Fitting a minibinder to a filamentous hemagglutinin domain

A tyrosine sits among aliphatic neighbors on a strand of the target, a filamentous hemagglutinin N-terminal domain-containing protein from Pseudomonadota. Its ring offers a hydrophobic face, and its hydroxyl can form hydrogen bonds. All structures and binding outcomes here were computed, not measured.

Target sequence: MNTRFNKRIIALLVSTAITAPTLGGELPGGATVAAGNVSIGGNGNAMTVTQKSNTAIVNWNSFSVGQGQSVNFIQPSSSSAILNRVTGSTRSTIAGAVTGNGQVYLINPNGLC

Starting 63-residue binder: MYKIAILMFNGKKPKIYEFELKENGKFKLIKNYNSDFDKEEFKKALKTLSKMMGGVEFDYEFE

Predicted complex (target, then binder):
Amino acid sequence: MNTRFNKRIIALLVSTAITAPTLGGELPGGATVAAGNVSIGGNGNAMTVTQKSNTAIVNWNSFSVGQGQSVNFIQPSSSSAILNRVTGSTRSTIAGAVTGNGQVYLINPNGLC
Amino acid sequence: MYKIAILMFNGKKPKIYEFELKENGKFKLIKNYNSDFDKEEFKKALKTLSKMMGGVEFDYEFE
């Protein structure tokens, strides 16, 4: 029960994480958990998205992974799925590593490169 | 008018597709950026994605 309210708190905290323009180093920013149970952590070069529910949806203001950076999705099983939606206005550049142990989707109406 | 790019995968190299949202509410595959293509894996992934998006339909007929 209380985890639903905690997800809202986590989403608000993450949604205030603003993108710093970094050439050759950029991580996703401005996350809001729209469905499921997701915790986001890591450091300035390696982001870890821990998915605790079987499915999850996270809205991002921006989603890019720069050279030398990584985003790792930790999911409950190989059949788990997470949908990452970019709601901002930036194109996603995936120059670094995106990994996961389940299904990872990124949707960006602005495009990918 | 609304193009989306979908990065899909389970710990392997990312595969990149572009879809366009059509007026009938379906996403049509308009571009495949990948050198390899597993049709059954692609269909399964889209089925999962459709369920996550609330039953959105994907139209991926192309040659």

The binder's first strand paired with the target, with A5, L7 and F9 making backbone hydrogen bonds to target N108, L106 and V104. Its first helix covered that tyrosine, Y105, using A45, T48, L49 and M52. Each round swapped binder residues in the baseline, the best design so far.

Round 1, G11P, was predicted to be neutral, leaving the baseline unchanged. The loop glycine had grazed target G100 and G102, while proline grazed N101. The pose shifted and binder T48 left Y105, apparently at little net cost.

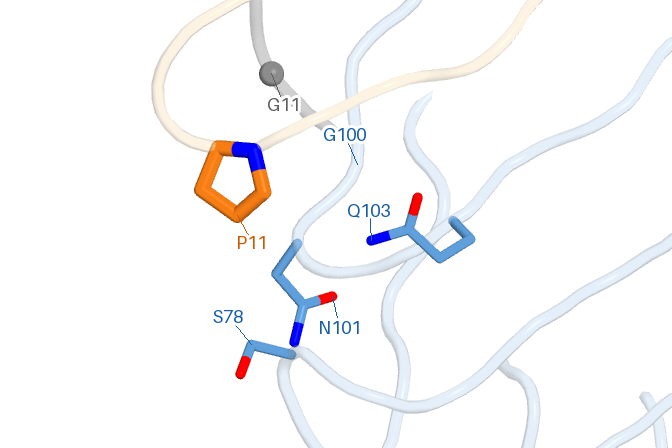
G11P near target G100, N101 and Q103, with the old side chain gray, the new one orange and target residues blue. These views use one predicted model apiece and draw its polar contacts as dashes; a bond that most other predictions lack is treated as absent in the text.

With I6V/A45H in round 2, predicted affinity was higher, and the pair entered the baseline. On the strand, valine settled against target I107, which isoleucine had only brushed. On the helix, histidine kept contact with target Y105 and hydrogen-bonded to it, where alanine had used its backbone. Either swap could have helped.

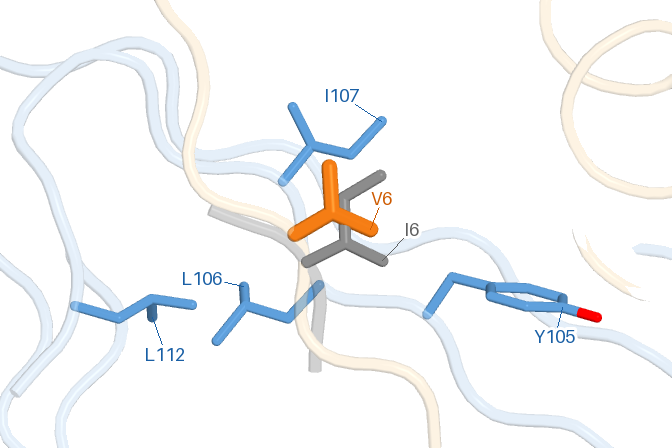
I6V beside target Y105, L106, I107 and L112.

L49K, in round 3, was predicted to be strongly deleterious. The helix leucine had rested on target L83 and Y105, and with lysine no reliable pose emerged. Burying a charge against these hydrophobic surfaces was probably costly.

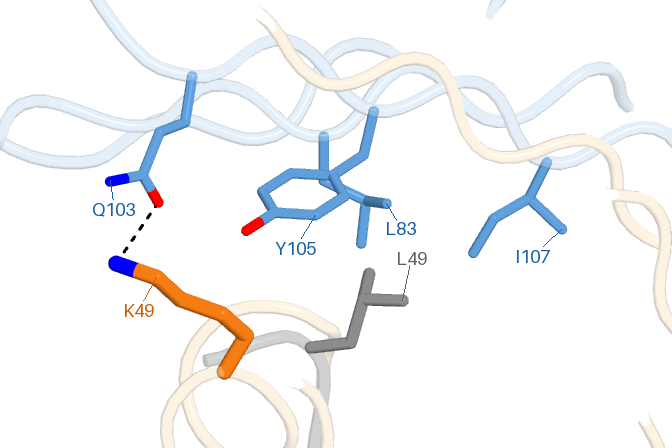
L49K with target L83, Y105 and I107.

Round 4 tried M8I, which left predicted affinity about the same and was not kept. Both side chains reached from the strand to target Y105. Binder L7 gained target L112 while F9 lost T99 and G100, perhaps an even trade.

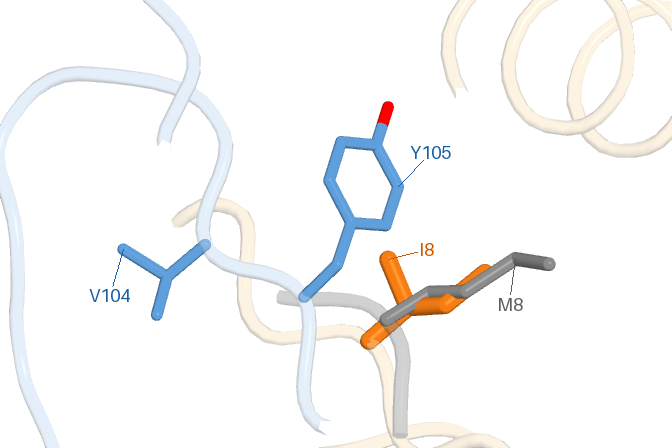
M8I next to target V104 and Y105.

Predicted affinity was lower for Y2E/M52F in round 5. Glutamate gave up the strand tyrosine's contact with target P109. Phenylalanine kept methionine's partners, target A81, I82, L83 and Y105, and added I57. Either the lost contact or the bulkier ring could have been responsible.

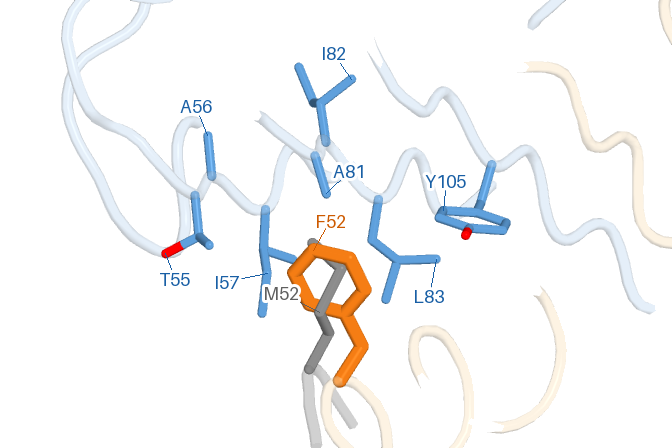
M52F among target I57, A81, I82, L83 and Y105.

Round 6, I4L/L49Y, brought much lower predicted affinity. Binder I4 had lain against target I107 and P109, and L49 against L83 and Y105, but the variant could not be placed with confidence. Tyrosine may have crowded the helix, although I4L was not tested separately.

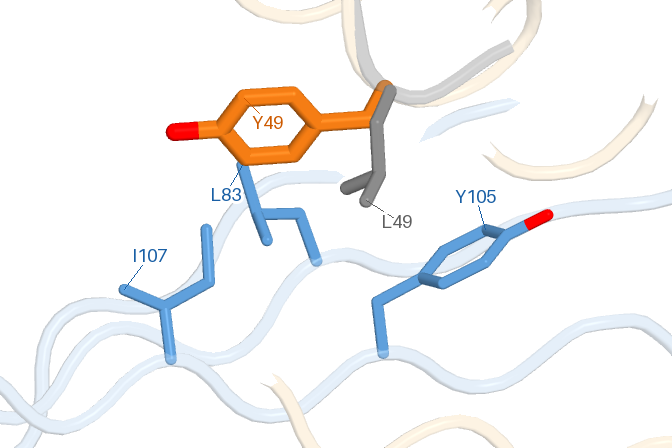
L49Y overlaid on the earlier pose, with target L83, Y105 and I107.

L7F/L49M was predicted to be deleterious in round 7. Phenylalanine met target Y105, and methionine traded L83 for I107. The pose shifted: the backbone bond to target L106 passed from binder position 7 to V6, and A5 lost its bond to N108. This suggested that the strand pairing had slipped.

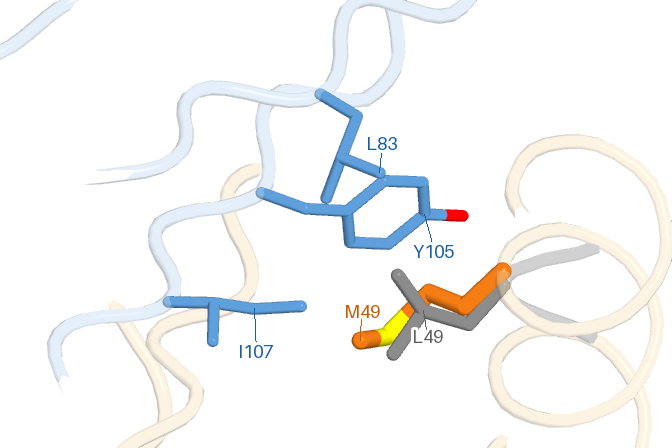
L49M facing target L83, Y105 and I107.

In round 8, L49A lowered predicted affinity. Alanine lost target L83 and scarcely reached Y105, while binder I4 and F9 lost P109 and G100. A lone methyl group probably left the space under the helix unfilled.

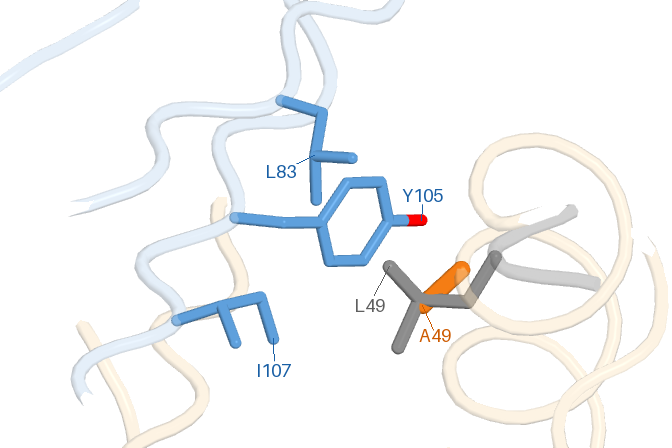
L49A near target L83, Y105 and I107.

Round 9 combined K3G/L49A, and predicted affinity was lower than the baseline's. Binder K3 had only skimmed target P109, yet no dependable pose remained. Glycine may have loosened the strand, adding to the loss of leucine's packing.

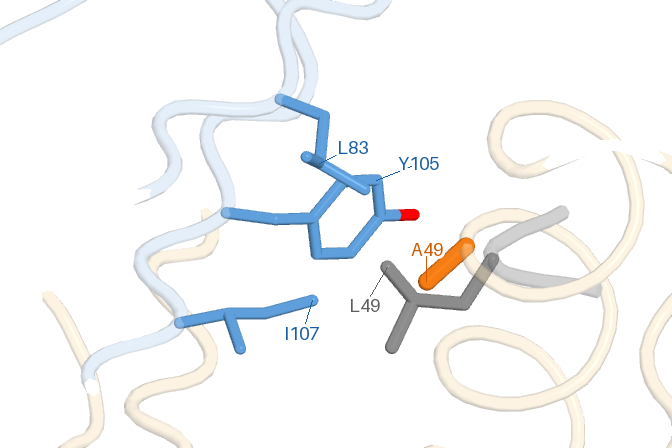
L49A, from K3G/L49A, with target L83, Y105 and I107.

L49N gave much lower predicted affinity in round 10. Leucine's contacts with target L83 and Y105 gave way to an uncertain placement. Asparagine is close to leucine in size, so its polar amide was the likely problem.

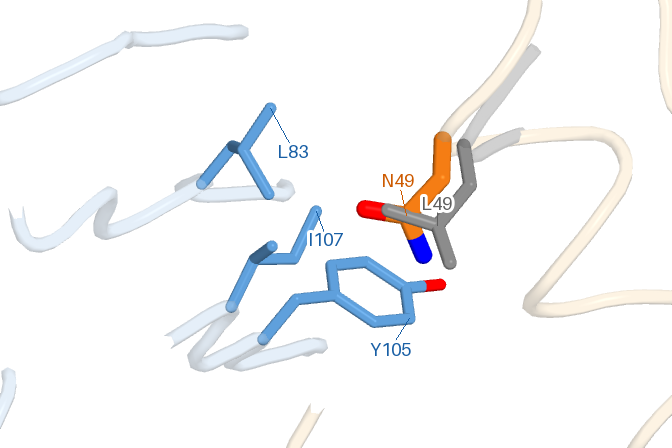
L49N alongside target L83, Y105 and I107.

Round 11, L49I, was predicted to be deleterious. Isoleucine held target Y105 but lost L83, which binder M53 picked up. Along the strand, L7 gained target L106, but I4 lost P109 and V6 lost I107. Shape evidently mattered too, since isoleucine is equally hydrophobic but branches nearer the backbone.

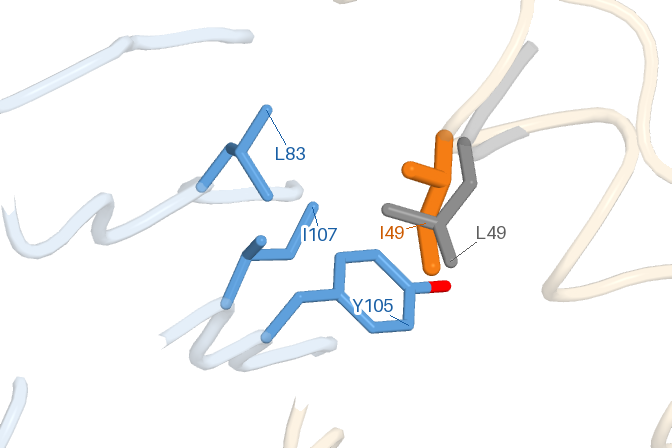
L49I with target L83, Y105 and I107.

For Y2L/V6A in round 12, predicted affinity fell. Leucine preserved the contact with target P109, although binder I4 lost its own. Alanine gave up target I107 and just brushed L106. Thinner packing along the strand was a plausible cause, with neither swap isolated.

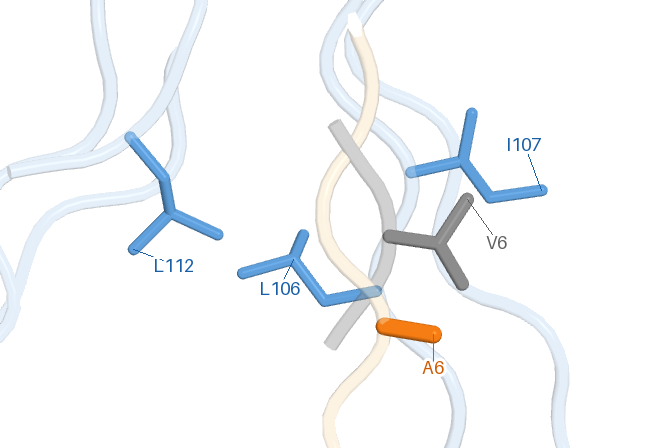
V6A near target L106, I107 and L112.

Round 13 introduced M52N, predicted to be strongly deleterious. Methionine had spanned target A81, I82, L83 and Y105, whereas asparagine yielded no trustworthy pose. A short polar group was presumably a poor cover for this hydrophobic patch.

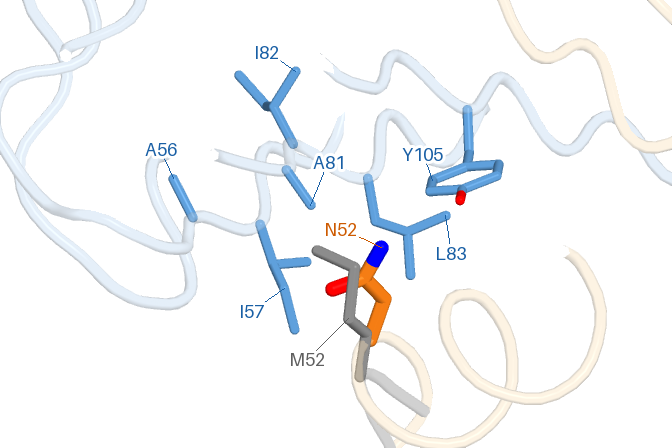
M52N overlaid on the earlier pose, with target A81, I82, L83 and Y105.

M8I/M52L, in round 14, was predicted to be beneficial and became the baseline. Isoleucine stayed on target Y105, and leucine kept L83 and Y105 while releasing A81 and I82. Elsewhere, binder I4 lost target I107, and the contact changes of round 4 recurred. Because M8I alone had been neutral, the gain pointed to M52L, at least in this pairing. Leucine's compact, less flexible shape may have mattered more than reach.

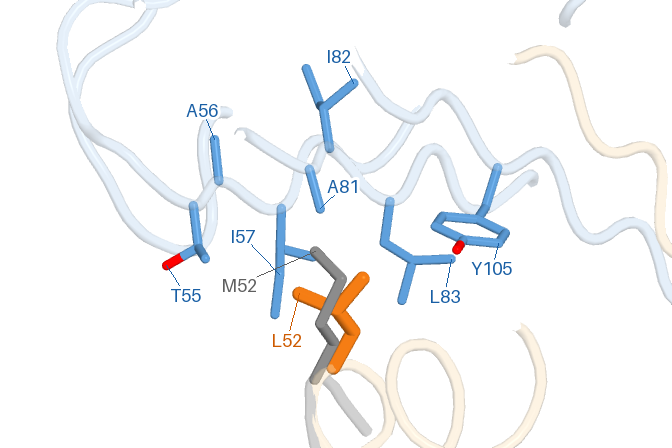
M52L among target A81, I82, L83 and Y105.

Predicted affinity was far lower with L49H/M53I in round 15. These helix positions had contacted target Y105 and I107, respectively, and the variant had no well-defined pose. Polar histidine fitted the earlier pattern at position 49, but M53I could have contributed.

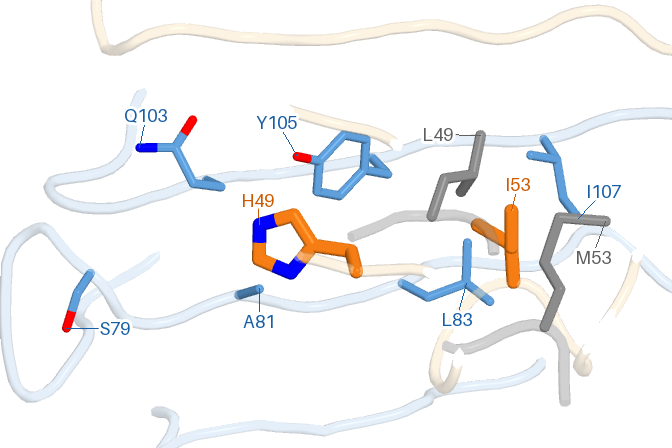
L49H/M53I overlaid on the earlier pose, with target L83, Y105 and I107.

Round 16, I16A, gave much higher predicted affinity and was carried forward. This residue on the binder's second strand only grazed target L112, before and after, while binder F9 gained target I94. A smaller side chain may have let the binder settle differently, but the contacts did not explain so large an effect.

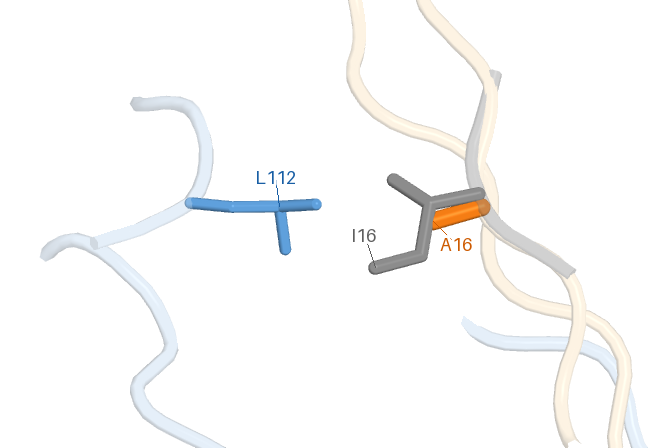
I16A near target L112.

A5S/F9L was predicted to be deleterious in round 17. Serine kept alanine's backbone bond to target N108 and its contacts with G111 and L112. Leucine retained V98 and V104 but exchanged I94 for T99. The ring's lost reach or serine's added polarity could have been the cost.

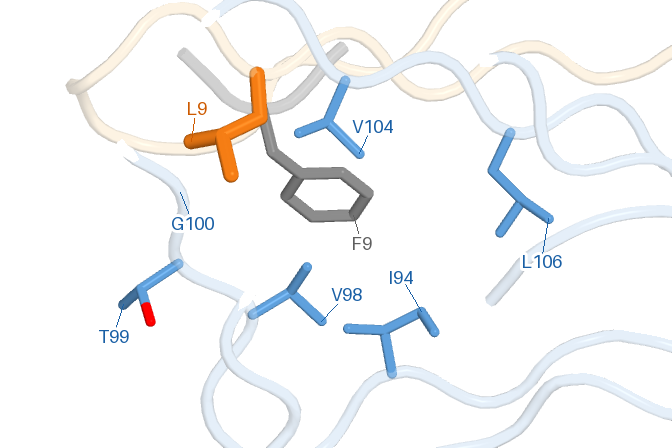
F9L among target I94, V98, T99 and V104.

In round 18, A5S/L7T had lower predicted affinity. Both backbone bonds survived, and binder F9 gained target L106. However, serine lost target L112, and threonine lost leucine's packing against L106 and L112. Strand pairing apparently needed hydrophobic support, though the two swaps could not be separated.

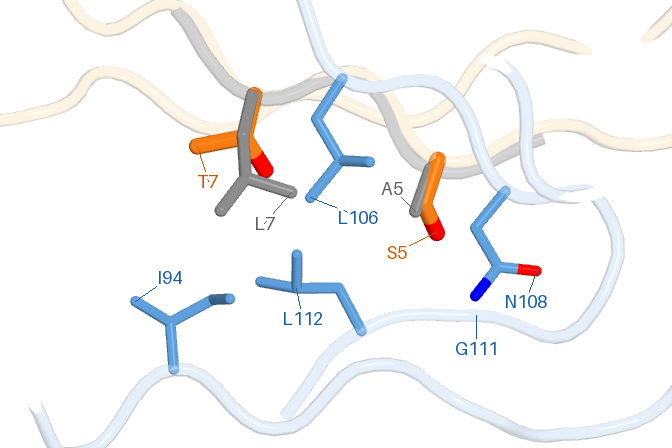
A5S/L7T beside target L106, N108, G111 and L112.

The best design was the round 16 baseline, carrying I6V/M8I/I16A/A45H/M52L. Its modelled interface was confident, and its predicted affinity was far higher than at the start.

Final binder: MYKIAVLIFNGKKPKAYEFELKENGKFKLIKNYNSDFDKEEFKKHLKTLSKLMGGVEFDYEFE

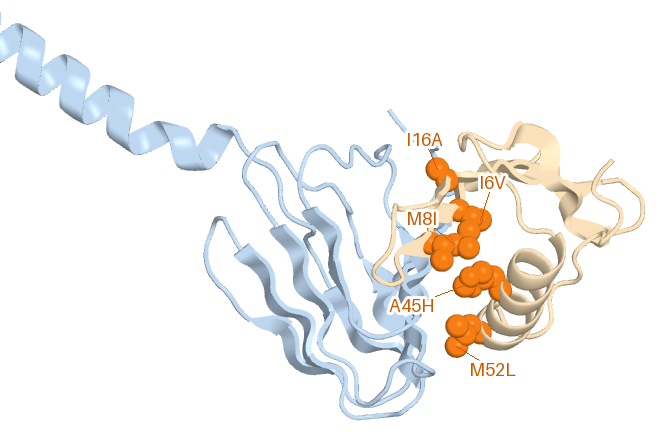
The final complex, with the target pale blue, the binder pale orange and side chains that differ from the start as orange spheres.

The predictions favored a binder strand paired with target N108, L106 and V104 through positions 5, 7 and 9, held by alanine, leucine and phenylalanine. Hydrophobic side chains flanked that pairing: binder Y2 and I4 on target P109, V6 on I107, and I8 on Y105. Behind it, alanine was preferred to isoleucine at position 16.

On the helix, the predictions favored surrounding target Y105 with H45, T48, L49 and L52, with L52 also reaching L83 and M53 covering I107. Position 49 called for leucine, as every variant replacing it fared worse. Position 52 suited a medium-sized hydrophobic residue. The clearest things to avoid were polar or charged side chains at 49 and asparagine at 52, followed, less certainly, by aromatic rings at either position and swaps that thinned the strand's packing or shifted its pairing.